Q: Which surface of the target, an ABM domain-containing protein from Alphaproteobacteria, does this 87-residue minibinder cover?

Target: MTLILAGTIRIAPERLADLRPHLRAQVENTRAEPGCLDYALTEDPLDPGLIRVYEHFESEAALEHHRATPHMAAWRAACAELGVHGRDLQSFDISAYRKI

Starting binder: MSYYEKAEVVKKENQEALKKKPFSEKDKERLMDLYDQQVDIALSHKAKARAKAKAAGKGMSEEDKAMLKYLESLAKDFGEVALSFYN

The predicted pose of the binder on its target:
Amino acid sequence: MTLILAGTIRIAPERLADLRPHLRAQVENTRAEPGCLDYALTEDPLDPGLIRVYEHFESEAALEHHRATPHMAAWRAACAELGVHGRDLQSFDISAYRKI
Amino acid sequence: MSYYEKAEVVKKENQEALKKKPFSEKDKERLMDLYDQQVDIALSHKAKARAKAKAAGKGMSEEDKAMLKYLESLAKDFGEVALSFYN
């Protein structure tokens, strides 16, 4: 059984340019983790400052490892500095999935 | 109620919420909500101060800059815990 976390976070639109290097670093480093199946932080094309979050982990243990990484700590520090807020995520337990 | 007064109310609520360690899932949601409220207060002040400066044809007043610095610092302090629950 795998886990999907999906939803949104927000930043003031004028801070978005400063956030972009941190978005790239967080996605790049998270995708390199053992147990990360996919990870995306994407800008909504119609709502400046809305960031769509998609995370797919092999297990609860993989998610717990992810939360303890140095790049996760760096991401949280950038979020604090830039005022990332409004976390609205859901967790989904996935028993099966297939390519369509 | 002024942005300062709103921020002080939210600050007191955050201090009380932090006493509930270890945090349940409801406690985490509350702490993240308080962080969001403090960020929204800082952003609201910033928007109002910028509109006032634009209407006056000059930069933001020193008083408004100091208040913004305070509100942003307070939100950042809340973020130390609340953002630890983030993705």
């Amino acid at each position: 059984m795998t886990l999907i976390l999906a939803g949104t976070i927000r930043i003031a639109p004028e801070r978005l340019a400063d956030l972009r290097p941190h978005l790239r670093a967080q996605v790049e480093n998270t995708r390199a983790e053992p147990g990360c199946l996919d990870y995306a932080l994407t800008e909504d094309p119609l709502d400046p400052g809305l960031i769509r979050v998609y995370e797919h982990f092999e297990s609860e243990a993989a998610l717990e490892h992810h939360r303890a990484t140095p790049h996760m700590a760096a991401w949280r520090a950038a979020c604090a500095e830039l005022g990332v807020h409004g976390r609205d995520l859901q967790s989904f337990d996935i028993s099966a999935y297939r390519k369509i | 109620m002024s942005y300062y007064e709103k921020a002080e109310v939210v600050k007191k609520e955050n201090q009380e919420a932090l006493k509930k360690k270890p945090f349940s899932e409801k406690d985490k949601e509350r702490l993240m909500d308080l962080y969001d409220q403090q960020v929204d207060i800082a952003l609201s002040h910033k928007a109002k101060a910028r509109a006032k400066a634009k209407a006056a044809g000059k930069g933001m007043s020193e008083e408004d800059k100091a208040m913004l610095k305070y509100l942003e610092s307070l939100a950042k302090d809340f973020g130390e815990v609340a953002l630890s629950f983030y993705n």

A: It covers a target helix bearing R76, C79, A80 and E81, the following loop from V84 to R87, and a patch including I9, A12, E14 and R15. The binder uses its second and third helices and its C-terminal tail. All structures and effects here are computed predictions, not measurements.

Q: With the starting binder as the baseline, what does Y35T+N87V do?

A: It gives a large predicted loss. Binder Y35 lies against target V84 and H85 and hydrogen bonds to the V84 backbone, while binder N87 only grazes the target. The mutant cannot be placed reliably. Threonine may be too short to replace tyrosine, but the changes are not separated.

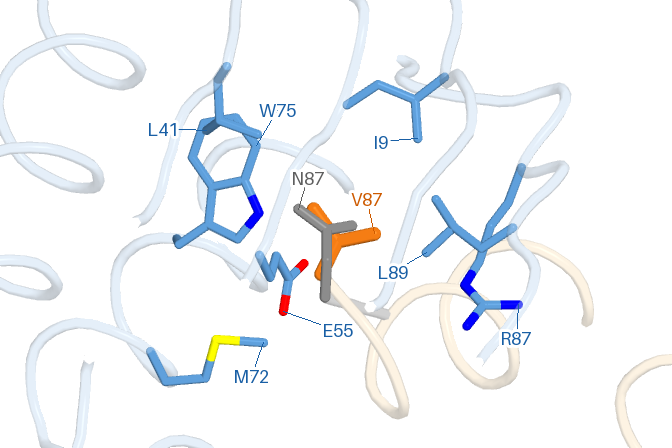
N87V near target I9, W75 and R87, with the old side chain gray, the new one orange and target residues blue. Throughout, dashed lines are the polar contacts of just the one model drawn; the discussion ignores those that don't recur across predictions.

Q: What about Y86M+N87D?

A: That is a predicted gain, and it becomes the baseline. Binder Y86 rests on target I9, H85 and R87 and bonds to the loop backbone; M86 instead meets target W75 and C79, with a backbone hydrogen bond to R76. Binder D87 replaces glancing contacts with salt bridges to target R67 and R87, packing against L5 and L63, and backbone hydrogen bonds to Y39 and H66. An acid plausibly suits those arginines, though either change could contribute.

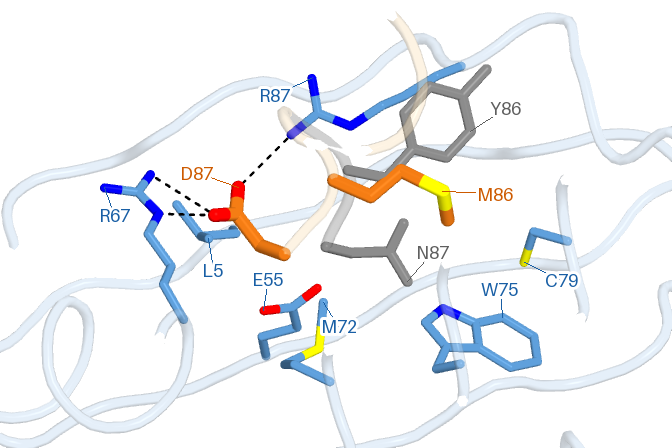
Y86M+N87D with target L5, R67, W75, C79 and R87.

Q: How does K46I+F85I compare with that baseline?

A: It is predicted to be very damaging. Binder K46 forms a salt bridge with target E14, which isoleucine cannot do, and binder F85 bonds through its backbone to target R87. With no dependable placement of the mutant, the cause stays open.

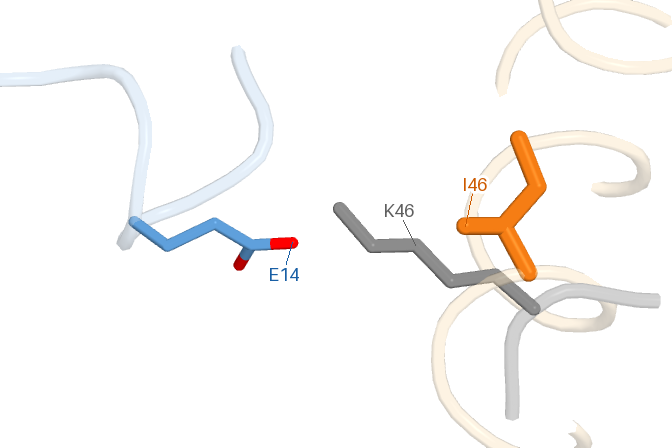
K46I beside target E14, overlaid on the baseline pose.

Q: And L43S+R50K+E72D?

A: This is predicted to be tolerated, with no real difference, so the baseline stays. Binder L43's faint contact with target A12 and H85 disappears, as do the salt bridges from binder R50 and K46 to target E14 and from binder E72 to target R15. Those pairs appear dispensable, perhaps because water competes for their charges.

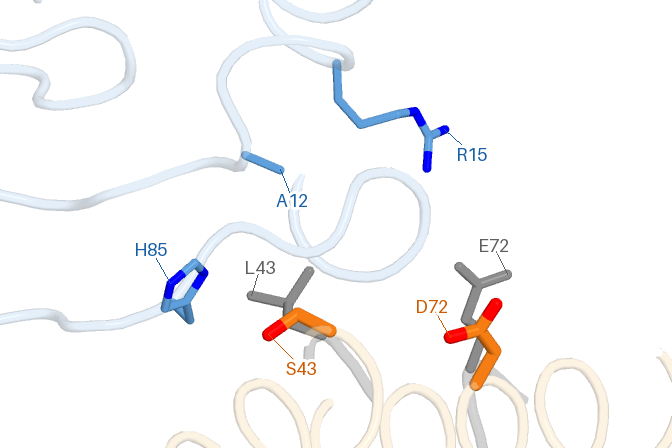
L43S+E72D with target A12, R15 and H85.

Q: What happens with L43F+K76N+F85Y?

A: A large loss is predicted. In the baseline, binder L43 makes little contact, binder K76 pairs with target E81, and binder F85's backbone bonds to target R87. Asparagine removes a charge and the other changes add bulk, but the mutant's position is too uncertain to show which matters.

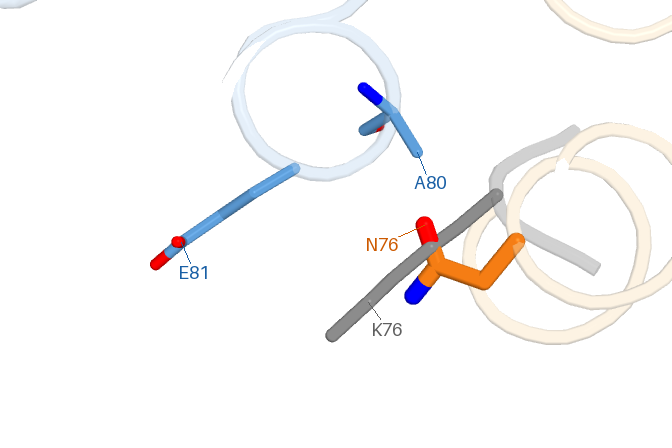
K76N beside target A80 and E81.

Q: How does K76Q+S84R fare?

A: It too is predicted to be highly damaging, and no credible complex emerges. Glutamine cannot keep binder K76's salt bridge to target E81. Binder S84 has a backbone bond to target R76, so arginine there might bring two positive charges together.

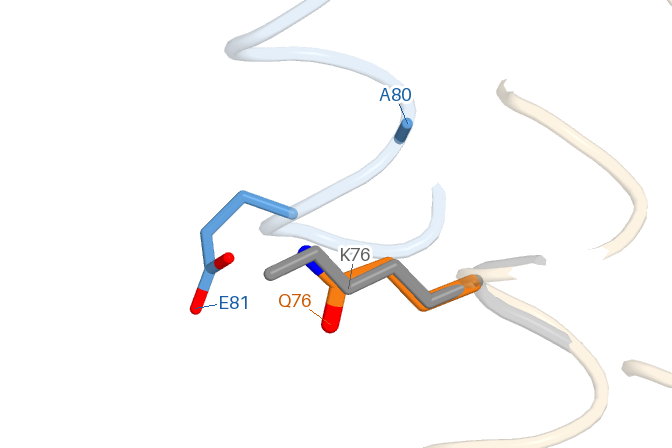
K76Q near target A80 and E81, superimposed on the baseline pose.

Q: What does Y35F+L83N do?

A: It brings a large predicted loss, leaving the binding arrangement unresolved. Phenylalanine lacks the hydroxyl that binder Y35 offers the target V84 backbone. Asparagine puts a polar group where binder L83 sits against target C79 and A80. Either could be costly.

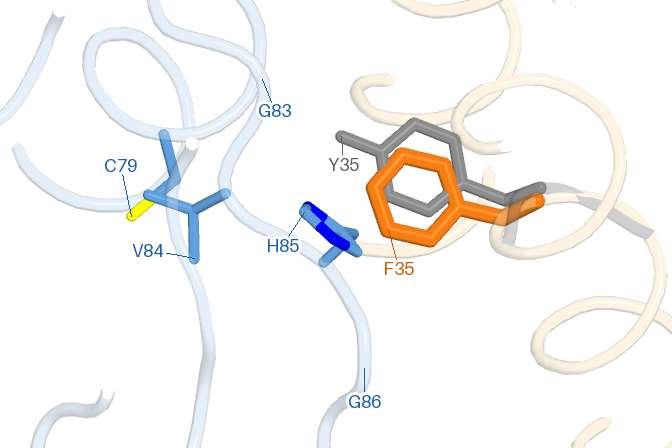
Y35F near target V84, H85 and G86, laid onto the baseline pose.

Q: And L43M+L83Y?

A: The predicted loss is large. Binder M43 settles against target H85, which leucine only brushes. Binder Y83 trades leucine's contact with target A80 for packing on R76, V84 and R87, keeps C79, and hydrogen bonds to R76, V84 and H85. Meanwhile, binder E72 loses target R15 and binder S84 loses its bond to target R76. The contacts do not readily explain so large a drop.

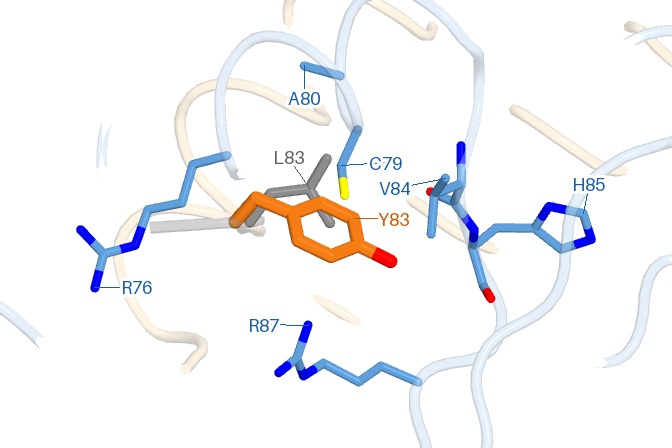
L83Y among target R76, C79, A80, V84, H85 and R87.

Q: What about L83G+S84E?

A: That pair is predicted to be severely damaging. Binder G83 has no side chain to cover target C79 and A80, and binder E84 loses serine's backbone bond; both merely skim target R76. Binder M86 also leaves target W75, and binder E72 leaves target R15. Lost packing and a helix loosened by glycine are plausible causes.

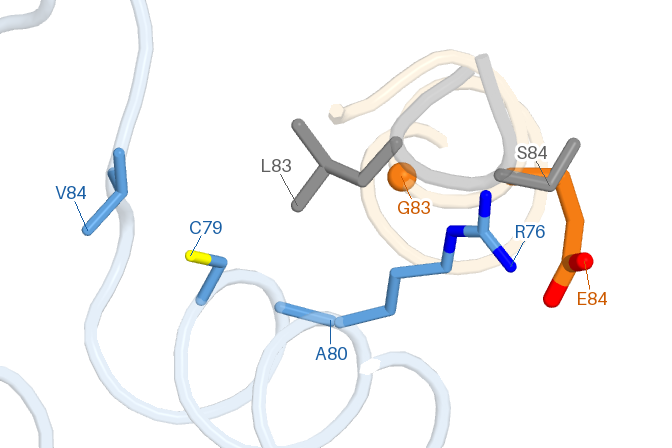
L83G+S84E with target R76, C79, A80 and V84.

Q: How does K76E+L83F turn out?

A: It is a predicted loss. Binder E76 still touches target E81, but a salt bridge becomes a meeting of two acids. Binder F83 keeps leucine's partners and adds target R76 and V84, and binder M32 gains packing on target R87. Backbone bonds from binder S84 to target R76 and binder D87 to target Y39 disappear. Charge repulsion may contribute.

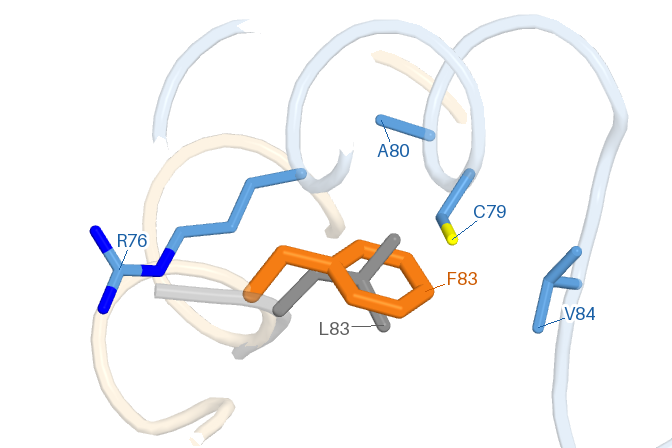
L83F beside target R76, C79, A80 and V84.

Q: What is the effect of D36S+L83Y?

A: A large predicted loss, with no trustworthy placement. Binder D36 hydrogen bonds to the target G86 backbone, which serine may not reach. Tyrosine again replaces binder L83 over target C79 and A80, and its presence in another poor mutant makes it suspect.

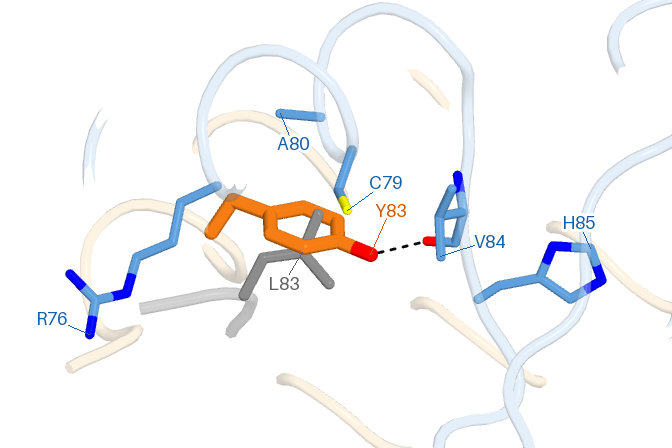
L83Y with target R76, C79, A80, V84 and H85.

Q: And L83Q+S84W+D87Y?

A: Together they are predicted to be very damaging. Binder Q83 retains target C79 and A80 and bonds to the V84 backbone, while binder W84 leans on target R76 without serine's bond. Binder Y87 gives up both salt bridges and lies against target I9, M72, W75 and C79. Binder M86 shifts from target W75 and R76 toward H85 and R87. The rearranged tail suggests that extra packing cannot replace the acid, although that change is not isolated.

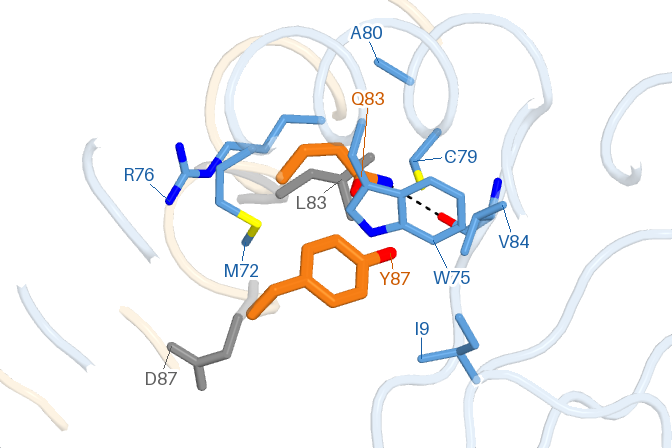
L83Q+D87Y with target I9, M72, W75, R76, C79 and V84.

Q: What does L43V+F85A give?

A: It gives a large predicted loss and an uncertain complex. Binder L43 only brushes target A12 and H85, and binder F85 meets target R87 through its backbone, so the contacts explain little. The phenyl ring might support the binder's own fold near the tail.

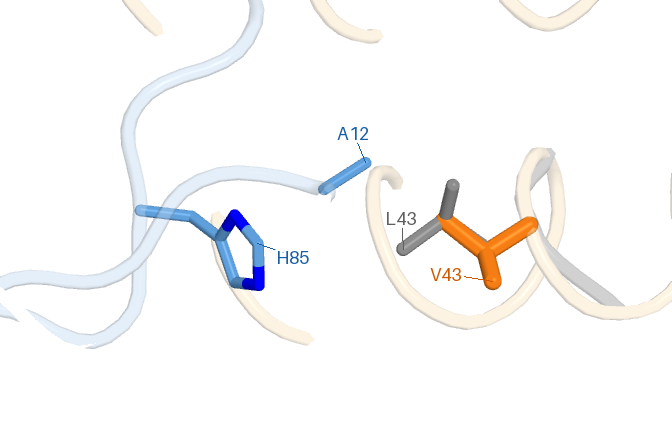
L43V near target A12 and H85, overlaid on the baseline pose.

Q: How about L83F+M86F?

A: This mutant is predicted to be damaging. Binder F83 again extends to target R76 and V84. Binder F86 keeps target C79 and the R76 bond but exchanges W75 for R87. Binder E72's salt bridge and binder S84's backbone bond are lost. A ring at binder position 83 may alter how the helix sits.

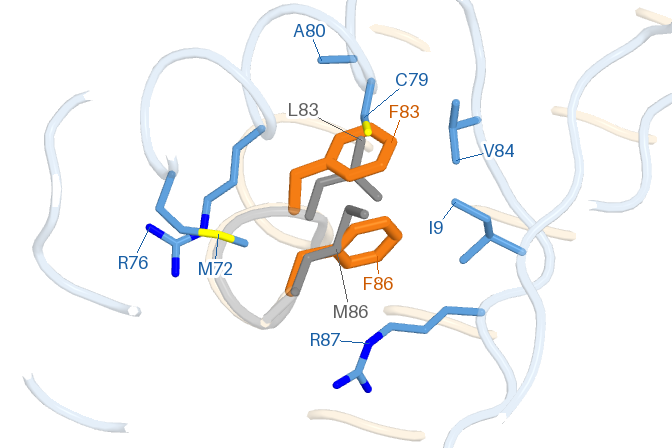
L83F+M86F with target R76, C79, A80, V84 and R87.

Q: What happens with M32E+E80V?

A: It is predicted to be advantageous, and both changes join the baseline. Binder M32 hardly reaches target R87, whereas E32 forms a salt bridge with it. Binder position 80 has no lasting target contact either way. The new charge pair is the likelier explanation, though valine could act indirectly.

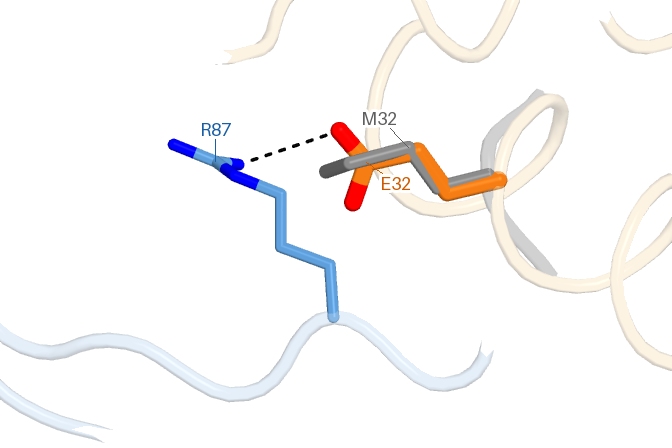
M32E beside target R87.

Q: And L43I+K46R?

A: These are predicted to be tolerated, about level with the baseline, and are not kept. Binder I43 grazes target A12 and H85 as leucine does. Binder R46 preserves the salt bridge to target E14 and adds packing there, but stays near the like charge of target R15. The chemistry is much the same.

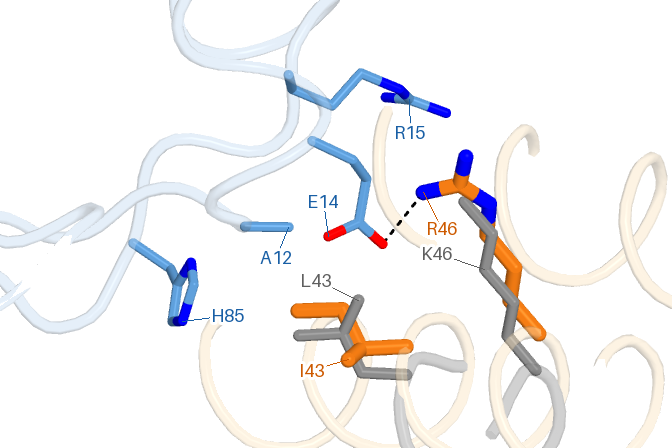
L43I+K46R with target A12, E14, R15 and H85.

Q: What does Y35S+D36E+L43M do?

A: A large loss is predicted, and the mutant has no well-defined position. Binder Y35 and D36 normally bond to the target backbone at V84 and G86, while binder L43 is peripheral. Serine removes the ring and glutamate lengthens the acid, which could spoil the spacing of both bonds.

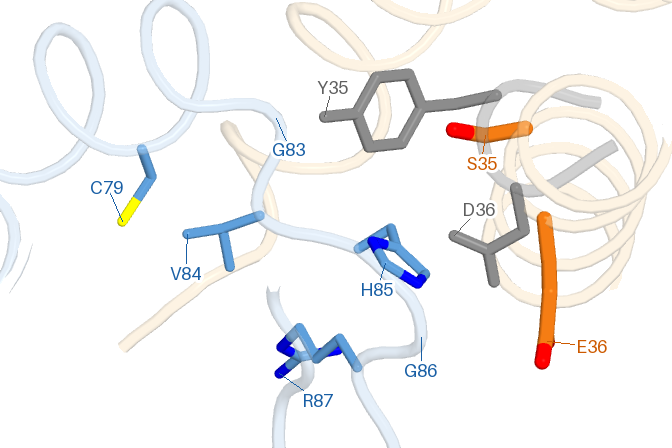
Y35S+D36E along target V84, H85, G86 and R87.

Q: How does Y4F+S44G+M86W compare?

A: It yields a predicted gain and becomes the baseline. Binder W86 keeps methionine's contact with target C79 and backbone bond to R76, leaves W75, and spreads across I9, V84, H85 and R87. Binder L83 takes over from S84 in bonding to target R76, and binder D87 loses its bond to target Y39. Binder positions 4 and 44 have no persistent target contact before or after, so the broad indole probably helps most, though it is not tested alone.

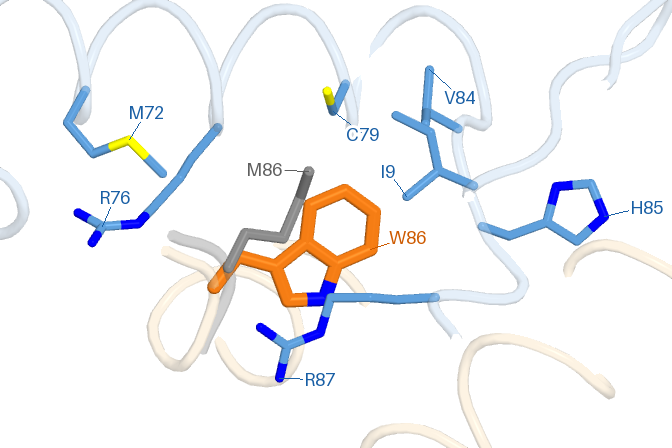
M86W among target I9, R76, C79, V84, H85 and R87.

Q: Which design is best overall?

A: The one carrying Y4F+M32E+S44G+E80V+Y86W+N87D, a large predicted gain over the start with a confidently modelled interface.

Final binder: MSYFEKAEVVKKENQEALKKKPFSEKDKERLEDLYDQQVDIALGHKAKARAKAKAAGKGMSEEDKAMLKYLESLAKDFGVVALSFWD

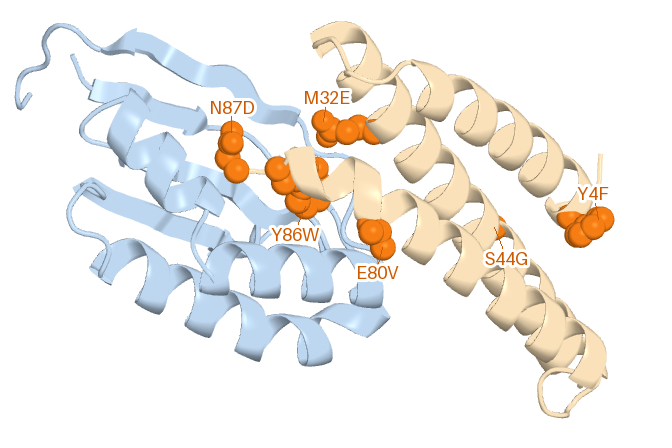
The whole final complex, with the target pale blue, the binder pale orange and side chains that differ from the start as orange spheres.

Q: What does this target want from a binder?

A: The predictions favor tryptophan at binder position 86, between target I9, C79 and the V84 to R87 loop. They also favor acids at binder positions 32 and 87, which end up paired with target R87 and R67 respectively. Binder Y35 and D36 hold the loop backbone, binder V39 covers target H85, binder L83 fits against target C79 and A80, and binder K76 complements target E81.

Binder positions 43, 50 and 72 look more permissive, and 46 accepts arginine. Because the changes come in groups, the cautions are inferences: avoid shrinking binder Y35 or removing its hydroxyl, altering D36's length, removing K76's positive charge, or replacing S84 or F85. At binder position 83, the predictions favor leucine over glycine, polar amides and aromatic rings, even when a replacement touches more of the target.